Client: The target is a glutaredoxin-like protein: MRQPNVTVYGSAACPDTQRARDFLDAQSVAYEYKDVDESPELNPYLADLNHGTRVIPTIRLNNMILINPSEQELSRELKSVTSLIDNQGGS

The starting nanobody, numbered sequentially: QVKLQESGGGLVQPGESLTLSCAVSVRGFSLYTLGWYRQAPGKQREMVASISSRGYTYYLDSVKGRFTVSRDNTKNTVKLQMNSLKPEDTAIYYCNAERWRGRLADDYWGQGTQVTVSS

A model of the two together, with the target as the first chain:
């Protein structure tokens, strides 16, 4: 279990969602994708995560919620979590 | 400019049925997710049923099998068929239309229609 648990909430019609997914793909990070256009119940859930304002992409990285993170933010948080997991998992 | 108008609420006996309807005046109706929410006194508003622009549906567990949401993209309407009504279904029912525009969502709400199921 050396990979973070990543979920991307987004839409195919959202350019920021596509940028986040492309970045994760380029970094070979496995993630679950949940499409807000296929699951209307996600809309109130996303609002609850961000003080009533629905924003996509929203990325759950283990227990952390990232609201429309930049690629720099996402890279930083991934490196932090991956480094911690690798250190604890050993060689 | 966007207007949602609910109709079909009323007072009924347990076990009876009602059909709620919502007329939605918006350009690009077929691109919206349509939903029905309800709020009982002293409770938080909750999503009861929803139907996405692609036809995917959601139902609150307590209404699953009793309520059916449907949409008509030619008449710009969304309906909620409510069967086997129970006193706990008593609430103000609101129509909602929502669309993601990039990373943010626009949403619109109706004024609500009262549904009362006598105890």
């Amino acid at each position: 279990m050396r990979q973070p648990n990543v979920t991307v909430y987004g839409s195919a019609a959202c350019p920021d969602t596509q940028r986040a997914r492309d970045f994760l793909d380029a970094q070979s990070v496995a993630y679950e994708y949940k499409d807000v256009d296929e699951s209307p119940e996600l809309n109130p859930y996303l609002a609850d995560l961000n003080h009533g304002t629905r924003v996509i992409p929203t990325i759950r990285l283990n227990n952390m919620i990232l609201i429309n993170p930049s690629e720099q933010e996402l890279s930083r948080e991934l490196k932090s979590v991956t480094s911690l997991i690798d250190n604890q998992g050993g060689s | 400019q966007v207007k949602l108008q609910e109709s079909g609420g009323g007072l009924v006996q347990p076990g009876e049925s009602l059909t709620l309807s919502c007329a939605v005046s918006v350009r690009g109706f077929s691109l919206y997710t349509l939903g029905w929410y309800r709020q009982a006194p002293g409770k938080q508003r909750e999503m009861v049923a929803s139907i996405s622009s692609r036809g995917y549906t959601y139902y609150l567990d307590s209404v699953k099998g009793r309520f059916t949401v449907s949409r008509d993209n030619t008449k710009n309407t969304v309906k909620l068929q409510m069967n086997s009504l129970k006193p706990e279904d008593t609430a103000i029912y609101y129509c909602n239309a929502e669309r993601w525009r990039g990373r943010l969502a626009d949403d619109y709400w109706g004024q609500g229609t009262q549904v009362t199921v006598s105890s």

All structures and binding outcomes here are computed predictions, not measurements.

The binder's CDR3 residue L104 only grazes target T53, R54 and V55. Tell me if L104S compromises binding.

Consultant: Yes, predicted binding is compromised. The model cannot place this variant reliably. Serine probably offers too little nonpolar surface, even at so light a contact.

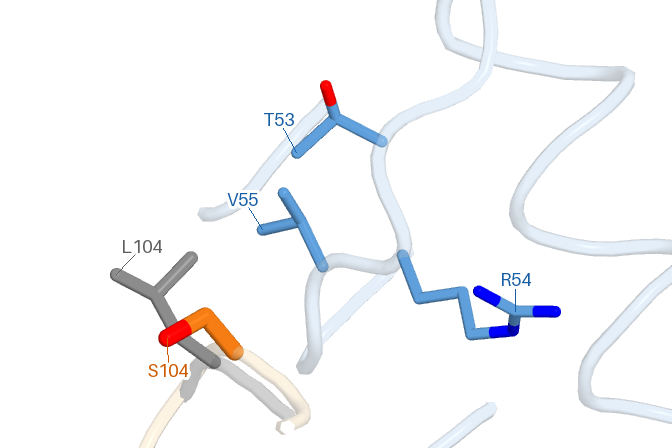
L104S beside target T53, R54 and V55, with the old side chain gray, the new one orange and target residues blue. Dashes in these pictures mark polar contacts in a single prediction; a bond that most other predictions lack is treated as absent in the text.

Client: Also in CDR3, R103 makes a backbone-to-backbone hydrogen bond with target I56. Compare R103G with the baseline: which binds more tightly?

Consultant: The baseline is predicted to, and the variant has no dependable pose. Glycine can still form backbone bonds, but its flexibility may unsettle the loop.

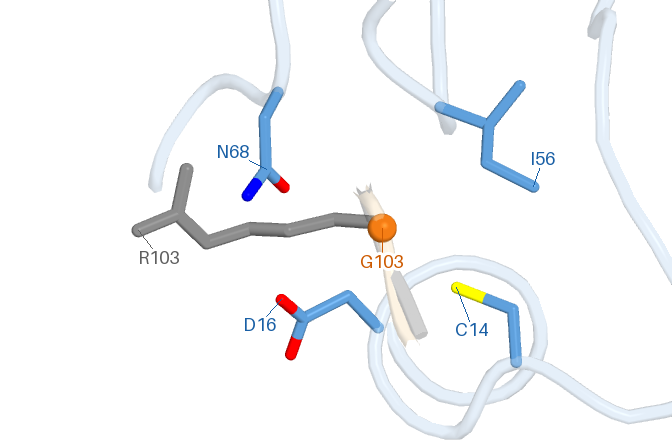
R103G with target C14, D16, I56 and N68.

Client: The binder's Y56, in CDR2, rests against target E38. If we make Y56S, do we lose affinity?

Consultant: Yes, predicted affinity falls, and the binding mode becomes uncertain. Serine may be too short to replace the ring's contact.

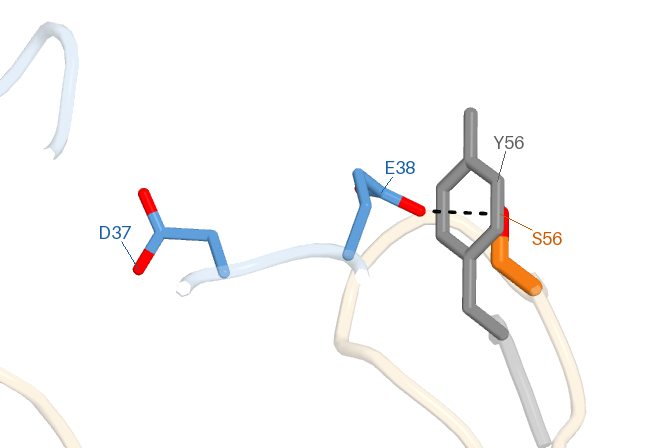
Y56S with target D37 and E38.

Client: Would Y56N, replacing that same ring against E38, damage the interface?

Consultant: No, predicted binding holds about level. N56 hydrogen-bonds to the target's E38 backbone, while binder S52 loses its bond to the target's D37 backbone. These changes may offset each other. We keep tyrosine.

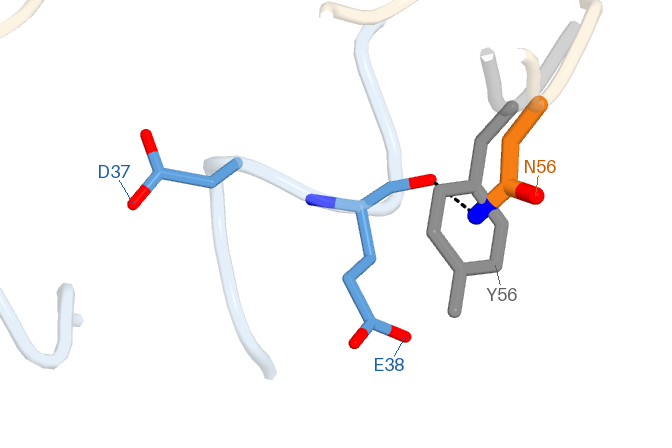
Y56N with target D37 and E38.

Client: In CDR3, A105 lies against target R54. Tell me if A105K weakens binding.

Consultant: Yes, predicted binding drops sharply, with no trustworthy pose. A long, positive lysine probably crowds and repels the target's arginine.

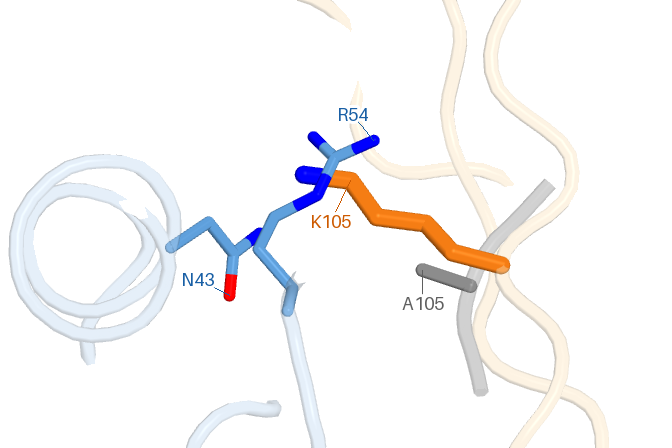
A105K, overlaid on the earlier design's pose, with target N43 and R54.

Client: Back to R103 and its backbone bond with target I56. Which binds more tightly, R103S or the baseline?

Consultant: The R103S variant is predicted to, and it becomes the baseline. Serine keeps that bond, adds another to the I56 backbone, and hydrogen-bonds to target D16 and N68. A short polar side chain seems to suit these nearby partners, and glycine could not supply one.

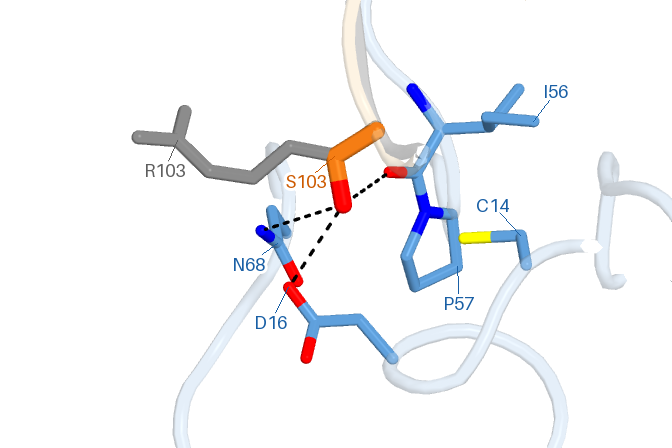
R103S with target C14, D16, I56, P57 and N68.

Client: If we make Y56R, where tyrosine meets target E38, do we lose affinity?

Consultant: Yes, computed affinity falls. Arginine still lies against E38 and adds a salt bridge, so the contacts don't explain the loss. Opposite charges alone don't guarantee a gain.

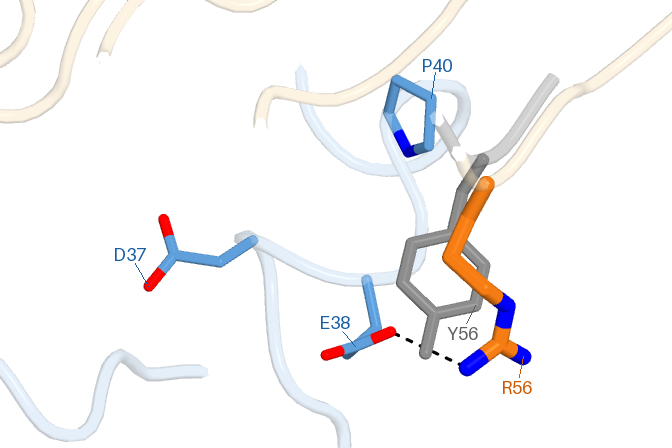
Y56R with target D37, E38 and P40.

Client: Binder Y56 contacts target E38, G102 brushes C14 and I56, and S103 bonds to D16, I56 and N68. Would Y56H+G102N+S103R damage the interface?

Consultant: Yes, predicted binding suffers badly, and no reliable pose emerges. Restoring arginine undoes the earlier gain and probably contributes, but we cannot divide the loss among three mutations.

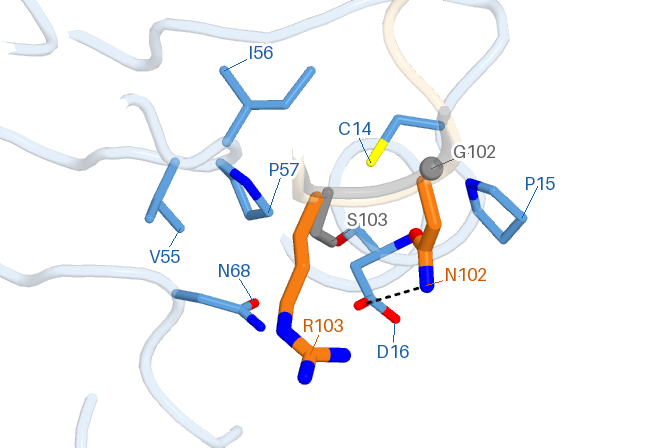
G102N and S103R with target C14, D16, I56 and N68.

Client: T33, in CDR1, skims target P40. E98, in CDR3, hydrogen-bonds to target N43 and forms a salt bridge with target R54. S103 has its bonds to D16, I56 and N68. Tell me if T33S+E98D+S103N compromises binding.

Consultant: It doesn't; predicted binding strengthens, making this the baseline. S33 settles against P40, and D98 keeps both the hydrogen bond and the salt bridge. N103 rests on D16 and retains the bonds to D16 and I56, but not N68.

Elsewhere, binder S52 gains contact with target E38, binder R54 gains a salt bridge to target D35, and framework M47 leaves target P44. The overall fit may be closer, but no single mutation can take the credit.

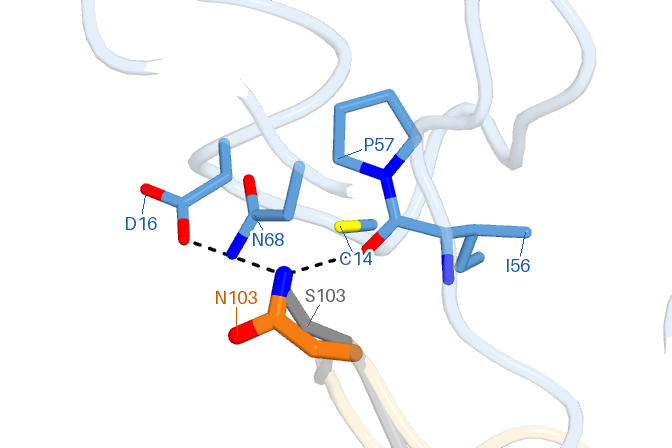
S103N with target C14, D16, I56, P57 and N68.

Client: Y58, in CDR2, leans on target E41. How does Y58N compare with the baseline?

Consultant: The baseline is predicted to bind far more tightly, and the variant's placement is uncertain. The broad ring probably covers E41 in a way asparagine cannot, although position 56 tolerates the same swap.

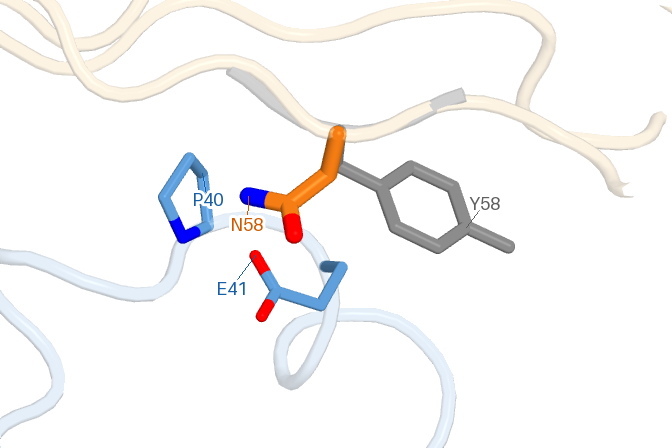
Y58N, overlaid on the earlier design's pose, with target P40 and E41.

Client: D107, in CDR3, forms a salt bridge with target R54. If we make D107R, do we lose affinity?

Consultant: Yes, predicted affinity falls steeply, leaving no credible pose. Reversing the charge likely turns attraction into repulsion, echoing A105K beside the same arginine.

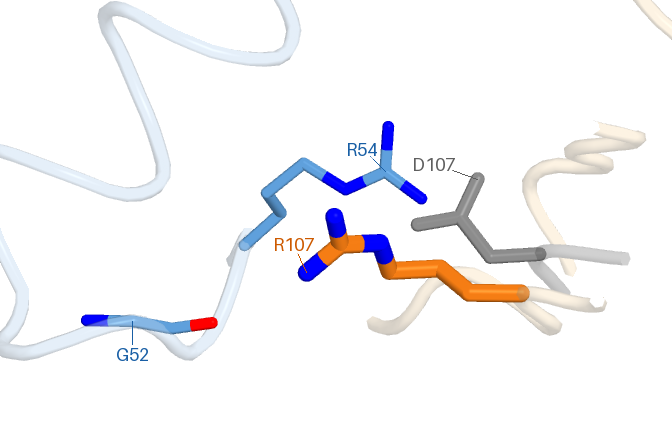
D107R with target G52 and R54.

Client: The binder's S52, in CDR2, touches target E38 and P40. Would S52A harm the interface?

Consultant: No, binding is expected to stay about the same. Alanine keeps both contacts, suggesting the hydroxyl matters little in this baseline. Serine stays.

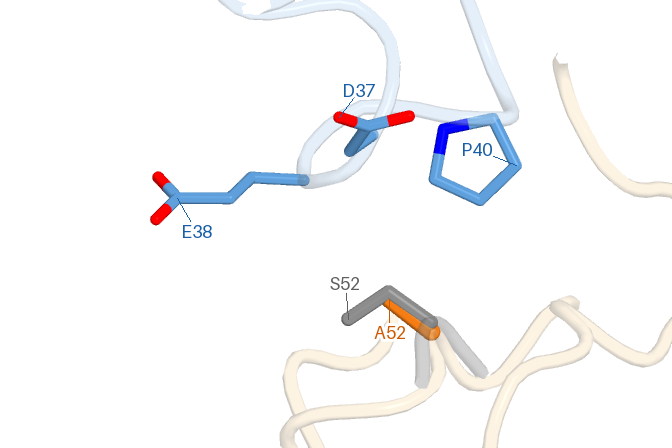
S52A with target D37, E38 and P40.

Client: N103 hydrogen-bonds to target D16 and the I56 backbone. Tell me if N103Y compromises binding.

Consultant: Yes, severely, according to the prediction. Tyrosine keeps only the backbone-to-backbone bond with I56, though binder M47 regains target P44. The ring's hydroxyl probably sits too far out to reproduce asparagine's side-chain bonds.

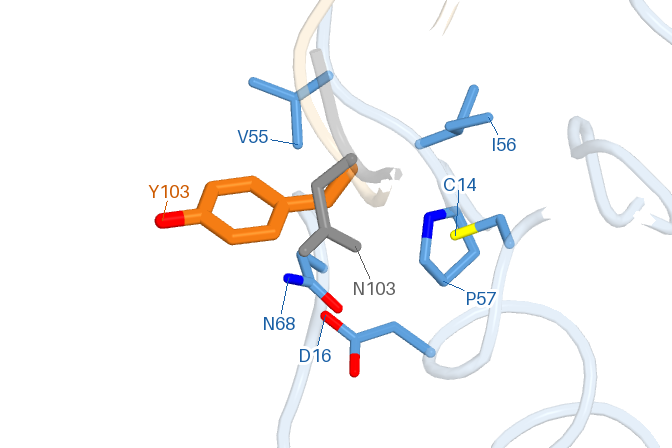
N103Y with target C14, D16, I56 and N68.

Client: L104 makes only glancing contact with target T53, R54 and V55. Which binds more tightly, L104Y or the baseline?

Consultant: The prediction favors L104Y, which becomes the baseline. Tyrosine packs against T53 and V55, and binder M47 again reaches target P44. Together with the serine result, this suggests that the target loop rewards a broad side chain here.

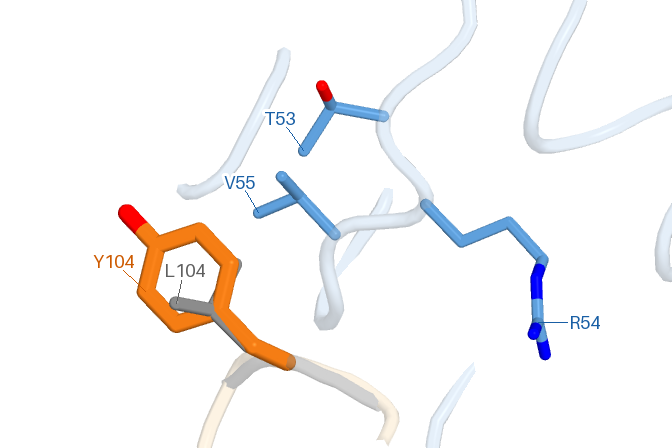
L104Y with target T53, R54 and V55.

Client: If we make N103M, where asparagine bonds to target D16 and I56, do we lose affinity?

Consultant: Yes, modelled affinity falls. Methionine touches target D16 and N68 and preserves the backbone pairing with I56, but the other hydrogen bonds disappear. Filling the space apparently cannot replace them.

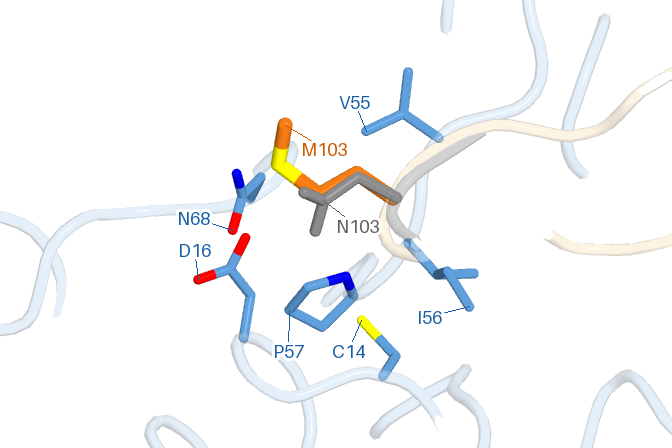
N103M with target C14, D16, I56 and N68.

Client: W100, in CDR3, nestles among target V36, L46, R54, V55 and I56. Would W100M damage the interface?

Consultant: Yes, predicted binding suffers greatly. Methionine reaches only R54 and I56. Binder A105 gains contact with target R54, but S33, S52 and D98 lose packing against target P40, E38 and R54, respectively. Tryptophan's large ring likely fills this mostly hydrophobic patch and steadies the surrounding interface.

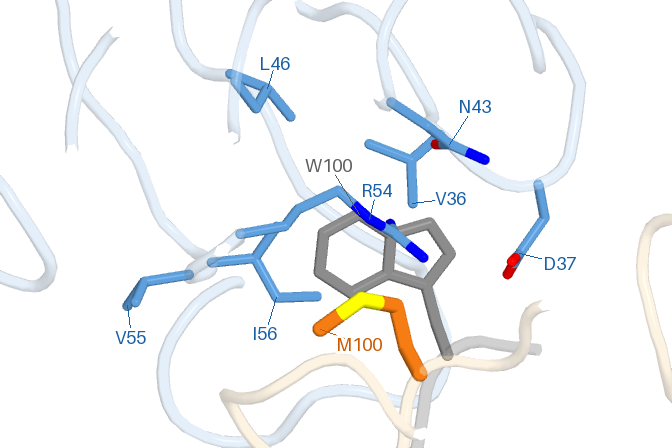
W100M with target V36, L46, R54, V55 and I56.

Client: Which design is best overall?

Consultant: The one carrying T33S+E98D+R103N+L104Y relative to the start. It is predicted to bind far better than the starting nanobody, with a confidently modelled interface.

Its sequence is: QVKLQESGGGLVQPGESLTLSCAVSVRGFSLYSLGWYRQAPGKQREMVASISSRGYTYYLDSVKGRFTVSRDNTKNTVKLQMNSLKPEDTAIYYCNADRWRGNYADDYWGQGTQVTVSS

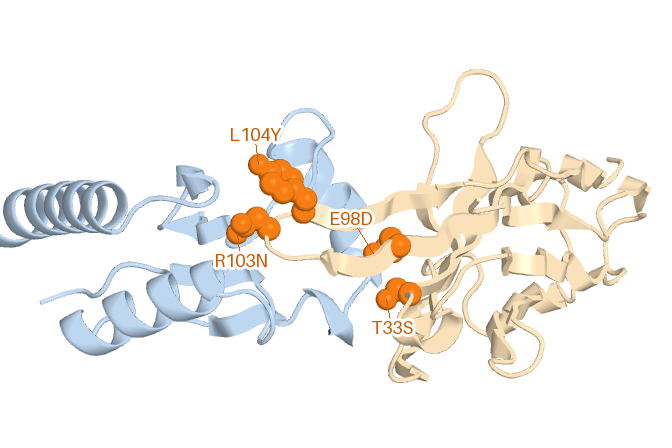
The final complex, with the target pale blue, the binder pale orange and side chains that differ from the start as orange spheres.

Client: What does this target want from a binder?

Consultant: The predictions favor a CDR3 with tryptophan at 100 against the patch around target V36, L46 and I56, and tyrosine at 104 over target T53 and V55. Between them, position 103 does best with a small polar side chain, serine or asparagine, bonding to target D16 while its backbone pairs with I56. Acidic residues at 98 and 107 complement target R54.

Along the target's helical stretch from E38 to P44, the predictions favor tyrosine at binder position 58 and tyrosine or asparagine at 56. Serine or alanine serves at 52, while S33, M47 and S50 surround target P40 and the binder's R54 pairs with target E38.

They argue against positive charges at 105 or 107, glycine or long, bulky side chains at 103, serine or arginine at 56, and smaller replacements for Y58, W100 or Y104.